The target is a ubiquitin-like domain-containing protein from Clostridia, possibly just one domain of it. Its site spans strands, a helical stretch and nearby loops, and mixes hydrophobic with charged side chains.

Target sequence: MDQDKVIITVNFIKRNISHDLEVPLDISANELCFALFELYLPSTEESFEHYYLRTERPIALLKGDSTLREFGIRNGSIINITR

Starting nanobody (VHH): QVQLQESGGGLVQAGGSLRLSCAASGRTLSDSAMGWYRQAPGKEREFVATILSVGVAYYADSVKGRFTISRDNAKNTVYLQMNSLKPEDTAVYYCAATRGRYTIYPPVSEEAYAYWGQGTQVTVSS

Co-folded model of the target and the binder:
């Protein structure tokens, strides 16, 4: 029942782009945010660092040193990036 | 000098499984994205999977749910577990890595990868 990795959907709302990612549950919210920005952020675009990853169950900002497991991220979790 | 060496390829029946390994030498690639590409005879090389330094992974649609990429940074090695293999998966599989931290916008751009292995043959018989 306990899993080390899960499949999530990441939505880039303004770009209308959706990708499925496999993510380790034992990384922090900050680590995920940083990896997603490195993977998807154009080099010339300034990000609004105040817009972190938001889950839908429960609705929350994914920020800080707590792990994705501690935030309750599971298979099928949806994470929205508004900027 | 960085070198990537694939292993684990071979002949397998459809529905079977193989596990590919790619060991890196020369420098630690713990900050790099590492990935797998494949090329079937007469086709262009295509993306299979990539894994970032923190373990976030992205897969081509054709392999989702069947293939799993993983990495062991202590061993400087990336793996590709291939399950439910189909004849269409027959190809030479190449391991690739970025030089260091590198932004790659979705993983179809081979130019992002500075280091490439020699390839390992996977043949899936029907």
């Amino acid at each position: 029942m306990d899993q080390d990795k899960v499949i999530i959907t990441v939505n880039f709302i303004k770009r209308n782009i959706s990708h499925d990612l496999e993510v380790p549950l034992d990384i922090s919210a900050n680590e995920l945010c940083f990896a997603l920005f490195e993977l998807y952020l154009p080099s010339t675009e300034e990000s609004f660092e105040h817009y972190y990853l938001r889950t839908e169950r429960p609705i929350a900002l994914l920020k800080g040193d707590s792990t994705l497991r501690e935030f309750g991220i599971r298979n099928g979790s949806i994470i929205n990036i508004t900027r | 000098q960085v070198q990537l060496q694939e292993s684990g390829g071979g002949l397998v029946q459809a529905g079977g499984s193989l596990r590919l390994s790619c060991a890196a030498s020369g420098r630690t690639l713990s900050d790099s994205a590492m990935g797998w590409y494949r090329q079937a005879p007469g086709k262009e090389r295509e993306f299979v999977a990539t894994i970032l330094s923190v373990g976030v992974a992205y897969y081509a649609d054709s392999v989702k749910g069947r293939f799993t990429i993983s990495r062991d940074n202590a061993k400087n090695t990336v793996y590709l577990q291939m399950n439910s293999l189909k004849p269409e998966d027959t190809a030479v599989y190449y391991c690739a890595a970025t030089r260091g931290r590198y932004t790659i916008y979705p993983p179809v751009s081979e130019e992002a990868y500075a280091y490439w292995g020699q390839g390992t043959q996977v043949t899936v018989s029907s």

Numbering is sequential along each chain, not by an antibody scheme. All structures and changes in binding are predicted, not measured. Each round edits the template, the best design so far.

## Round 1

Q: Binder Y102 and T103 in CDR3 graze target E38, and T103 also L41. What follows from Y to P at position 102 and T to R at position 103?

A: Predicted binding is about the same, and the template stays. Neither new residue holds a contact, so both positions seem peripheral.

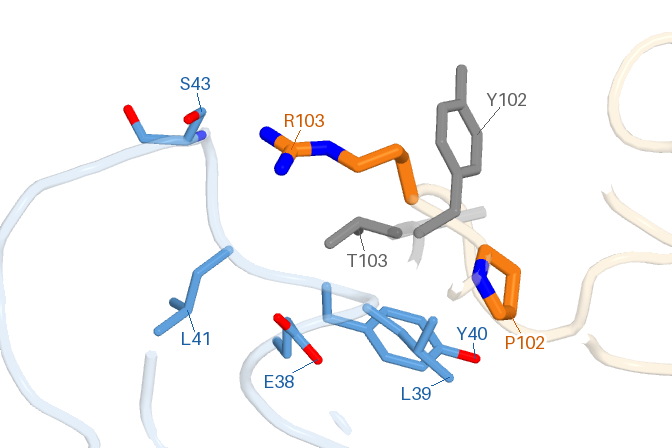
The edits at 102 and 103 near target E38 and L41, with old side chains gray, new ones orange and target residues blue. Dashes in these pictures mark polar contacts in a single prediction; the text goes by what most predictions agree on, which may be fewer bonds.

## Round 2

Q: Binder V56 in CDR2 rests on target L21, V23 and A35, and binder I104 in CDR3 on L39. How do V to M at position 56 and I to M at position 104 fare?

A: They are predicted to weaken binding. M56 adds target L36 and L39, while M104 only brushes P42. Crowding at 56 or lost packing at 104 could be responsible.

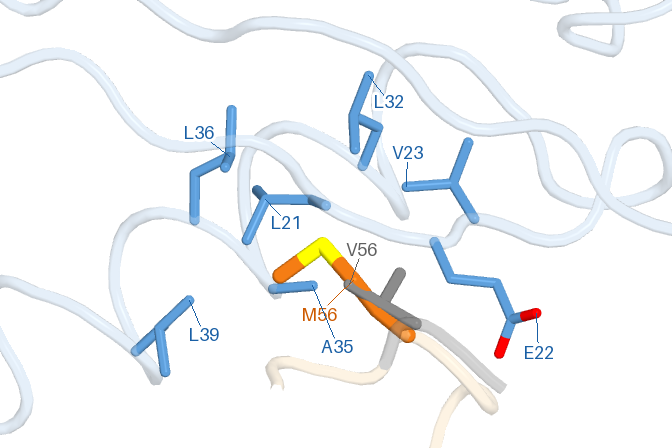
V to M at 56, among target L21, V23 and A35.

## Round 3

Q: Binder G55 in CDR2 lightly touches target E22 and P24. What does G to W at position 55 do?

A: It is computed to be strongly unfavorable, with no reliable pose. The loop may need glycine's small size or backbone freedom.

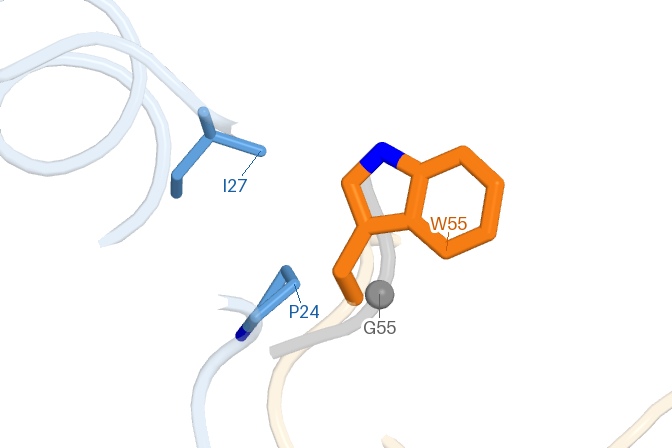
G to W at 55, beside target P24 and I27.

## Round 4

Q: Binder P106 in CDR3 has no lasting contact. What if P to L at position 106 accompanies G to W at position 55?

A: The pair scores far below the template and cannot be placed confidently. Tryptophan alone does likewise, so it probably suffices as the cause.

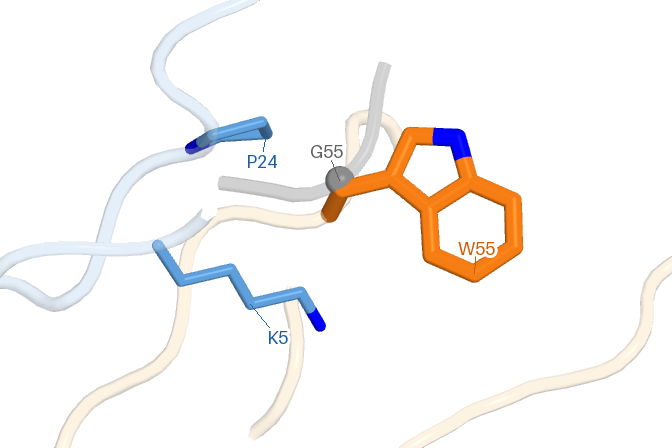
G to W at 55, near target K5 and P24.

## Round 5

Q: Binder L52 in CDR2 lies against target A35 and L39, and G55 skirts P24. What about L to D at position 52 with G to R at position 55?

A: This is a far poorer predicted binder, with an uncertain pose. Putting charge on a hydrophobic patch and losing glycine are both plausible costs.

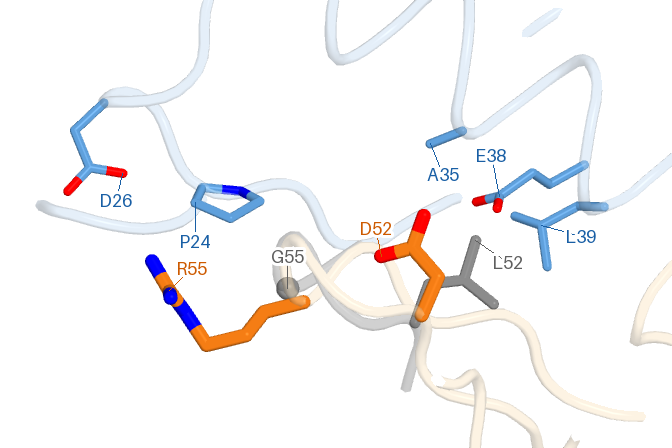
The edits at 52 and 55, near target P24, A35 and L39.

## Round 6

Q: In the binder's CDR3, T98 has no stable contact and Y105 leans on target Y40. What comes of T to G at position 98 and Y to I at position 105?

A: Predicted binding hardly changes, so the template stays. Neither replacement engages the target steadily, suggesting that Y105's contact is dispensable.

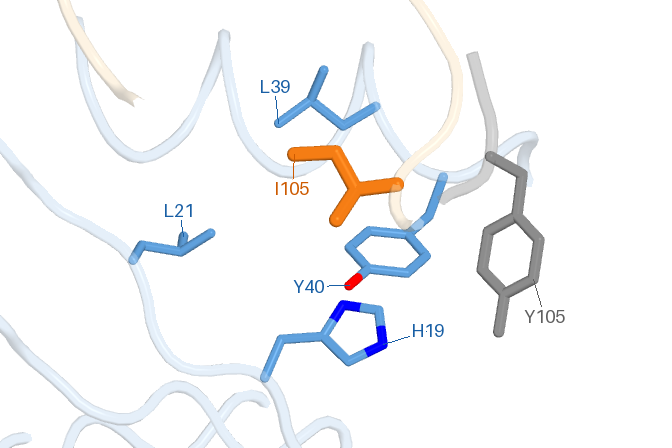
Y to I at 105 near target Y40, with the old binder overlaid on the new pose.

## Round 7

Q: Binder A57 forms a backbone-to-backbone hydrogen bond with target E22, which G55 grazes. How do G to V at position 55 and A to R at position 57 compare?

A: They are expected to hurt badly, and no dependable pose emerges. Glycine loss is again suspect, though arginine may contribute.

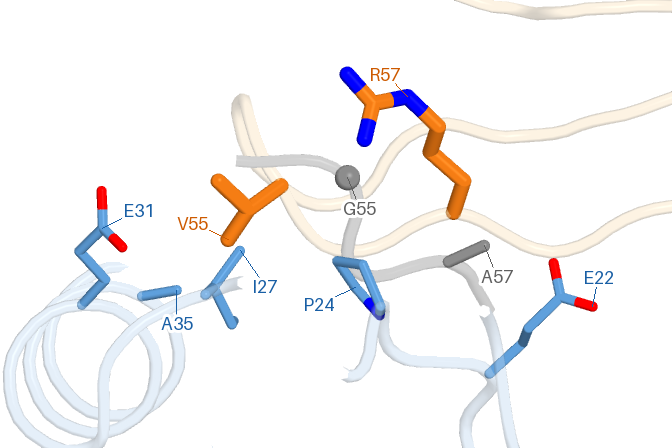
The edits at 55 and 57, near target E22 and P24.

## Round 8

Q: Binder V54 in CDR2 sits against target I27. What does V to K at position 54 do?

A: It is predicted to weaken binding greatly, leaving the pose unresolved. A charged amine probably suits this hydrophobic neighbor poorly.

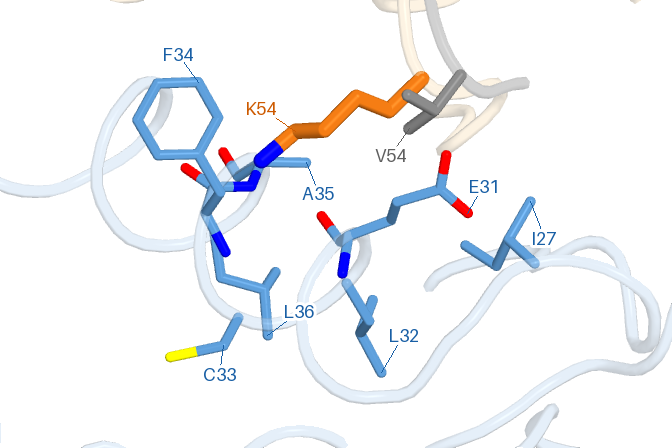
V to K at 54 near target I27 and E31, overlaid on the template's pose.

## Round 9

Q: Binder V54 meets target I27, while R101 in CDR3 touches target F34 and salt-bridges to E38. What about V to I at position 54 with R to Y at position 101?

A: The pair scores about level with the template, which stays. I54 contacts target E31 and A35, and Y101 only skims E38. The salt bridge may be dispensable, or isoleucine may offset its loss.

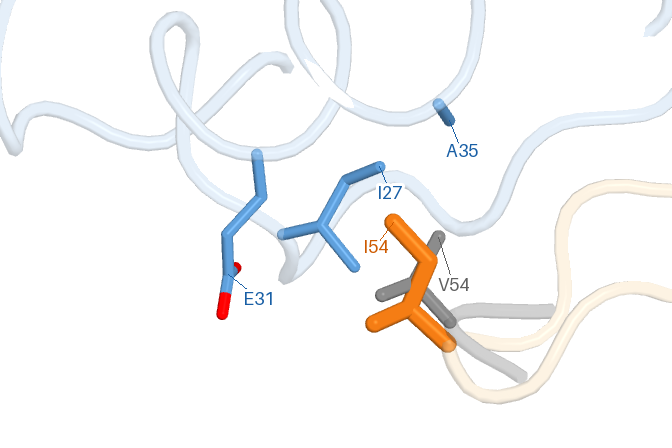
V to I at 54, beside target I27, E31 and A35.

## Round 10

Q: Binder V56 nestles among target L21, V23 and A35. What follows from V to A at position 56?

A: The edit is computed to be very unfavorable. No trustworthy pose results, and alanine is probably too short to fill this hydrophobic hollow.

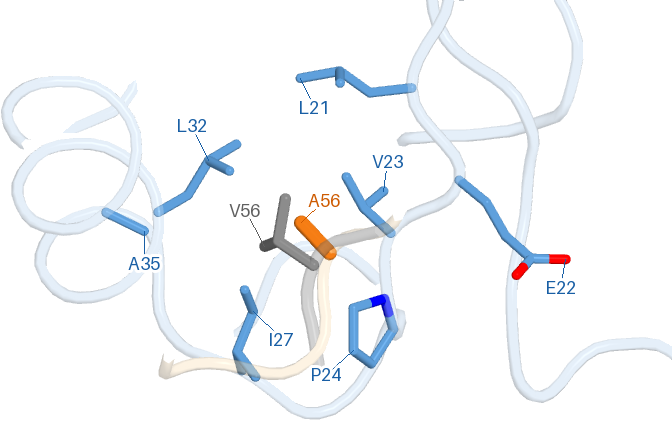
V to A at 56, facing target L21, V23 and A35.

## Round 11

Q: At that same hollow, what does V to Y at position 56 do?

A: It scores far below the template, without a settled pose. The ring is probably too large; alongside alanine and methionine, this suggests a narrow size preference.

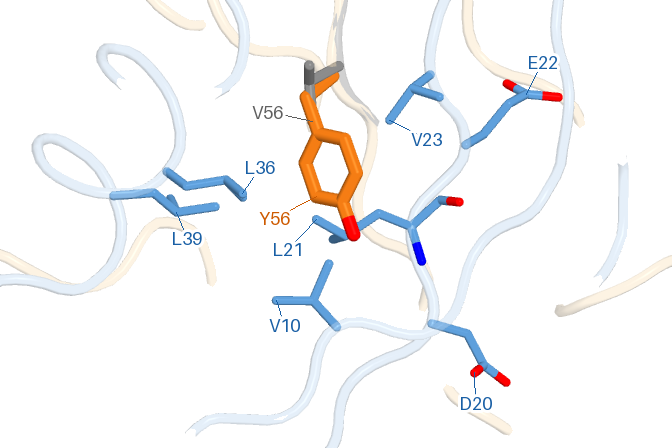
V to Y at 56 near target L21 and V23, overlaid on the template's pose.

## Round 12

Q: In the binder's CDR2, V54 touches target I27 and Y58 covers target H19 and L21. How do V to D at position 54 and Y to R at position 58 fare?

A: They give a much poorer predicted binder whose placement is unclear. Both put charge where neutral side chains packed, and either could be at fault.

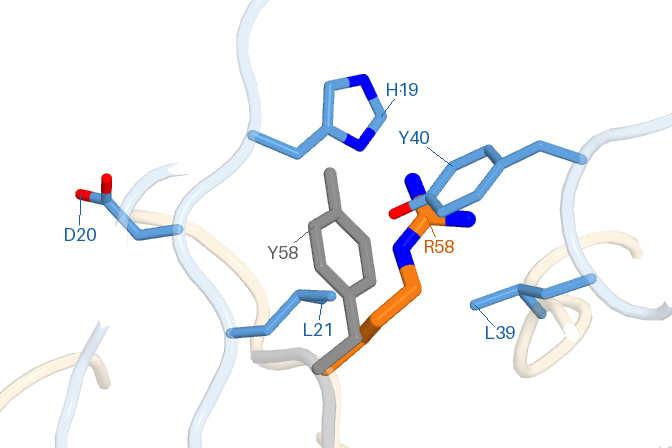
Y to R at 58 near target H19 and L21, overlaid on the template's pose.

## Round 13

Q: With binder V54 still against target I27, what does V to F at position 54 do?

A: It is predicted to strengthen binding and enters the template. The ring keeps target I27 and adds E31 and F34, so broader packing may explain the gain. Binder S53 also gains packing against target F34 and hydrogen bonds to E38, while binder L52 leaves A35.

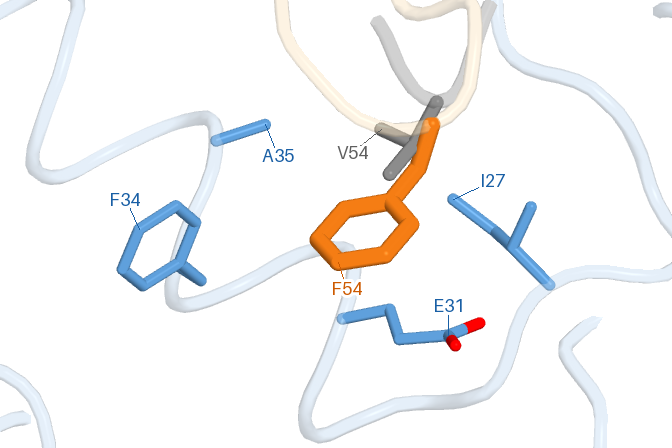
V to F at 54, beside target I27, E31 and F34.

## Round 14

Q: Binder Y59 in CDR2 lies against target E22 and hydrogen-bonds to it. What about Y to N at position 59?

A: This is expected to hurt. N59 holds no steady contact, probably being too short to reach E22. New packing of binder K64 against target D20 apparently does not compensate.

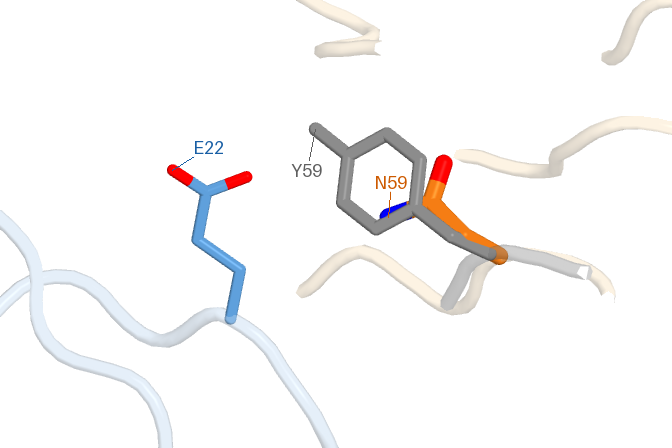
Y to N at 59, near target E22.

## Round 15

Q: Binder Y58 contacts target H19 and L21, now with a hydrogen bond to H19, and P107 in CDR3 rests on target E38 and L39. What comes of Y to A at position 58 and P to A at position 107?

A: The pair is computed to be favorable and is carried forward. A58 meets target L39, and A107 keeps proline's packing while adding backbone hydrogen bonds with E38 and L39. Alanine has the backbone NH that proline lacks, a plausible advantage, though neither edit is tested alone. Binder L52 gains target A35 and E38, binder P106 gains Y40, and S53 loses its recent contacts.

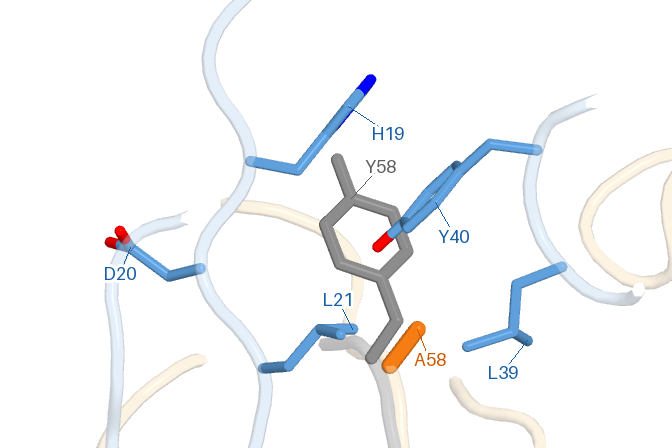
Y to A at 58, near target H19, L21 and L39.

## Round 16

Q: Binder F54 covers target I27, E31 and F34, while I104 now grazes target P42 and S43. How do F to V at position 54 and I to S at position 104 fare?

A: They yield a better predicted binder, the new template. V54 only brushes target P24, I27 and A35, and S104 keeps isoleucine's faint contacts. These contacts do not explain the gain, and the earlier advantage of F54 may depend on its surroundings.

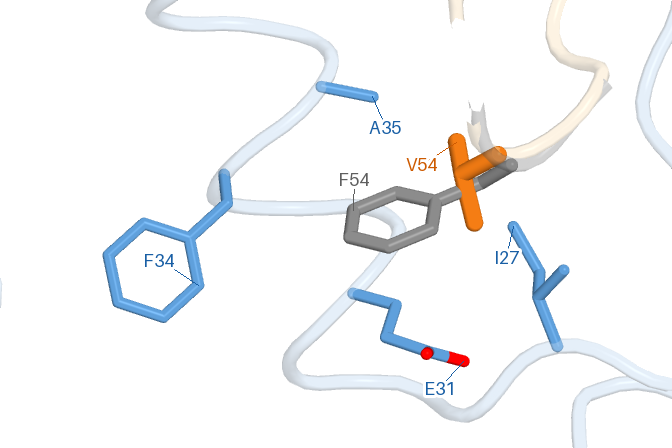
F to V at 54, near target I27, F34 and A35.

## Round 17

Q: Binder I51 in CDR2 just reaches target K5, and A58 touches target L39. What about I to Y at position 51 with A to E at position 58?

A: The pair scores below the template. Y51 hydrogen-bonds to target K5, and E58 meets L21 and hydrogen-bonds to Y40. However, binder K64 loses its salt bridge to target D20, and binder V108 its backbone bond to L39, which may outweigh those additions.

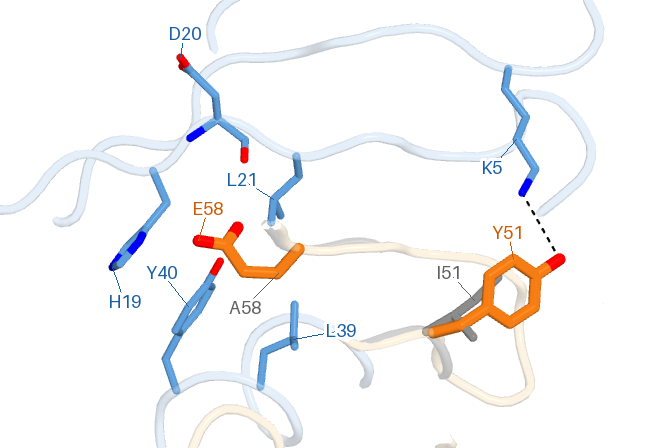
The edits at 51 and 58, near target K5, L21 and Y40.

## The best design

The template from round 16 is a far better predicted binder than the start. It carries Y to A at position 58, I to S at position 104 and P to A at position 107, with position 54 back at valine.

Final sequence: QVQLQESGGGLVQAGGSLRLSCAASGRTLSDSAMGWYRQAPGKEREFVATILSVGVAAYADSVKGRFTISRDNAKNTVYLQMNSLKPEDTAVYYCAATRGRYTSYPAVSEEAYAYWGQGTQVTVSS

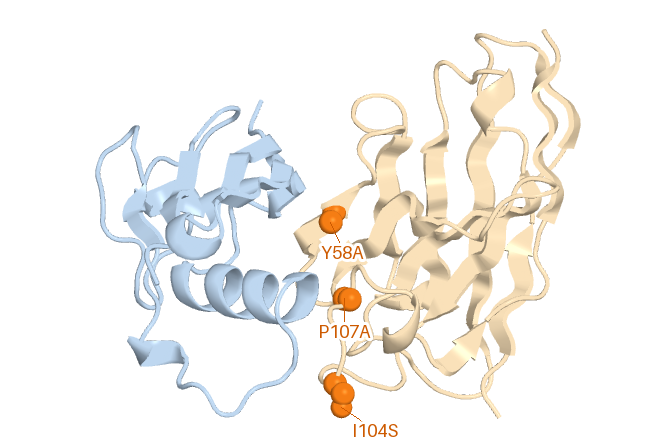
The final complex, with the target pale blue, the binder pale orange and side chains that differ from the start as orange spheres.

The predictions favor a binder whose CDR2 fits the hydrophobic patch: L52 against target A35 and L39, a nonpolar residue at 54, glycine at 55 and valine at 56. Beside it, binder A57 and Y59 hydrogen-bond to target E22, and framework K64 pairs with target D20. In CDR3, P106 rests on target Y40, the backbone of A107 and V108 binds target L39, and R101 makes a possibly replaceable salt bridge to E38.

Alanines at 58 and 107 are favored together, and serine is acceptable at 104. The predictions argue against replacing G55, resizing V56 or shortening Y59, and against charge at 54 or, less certainly, at 52 and 58.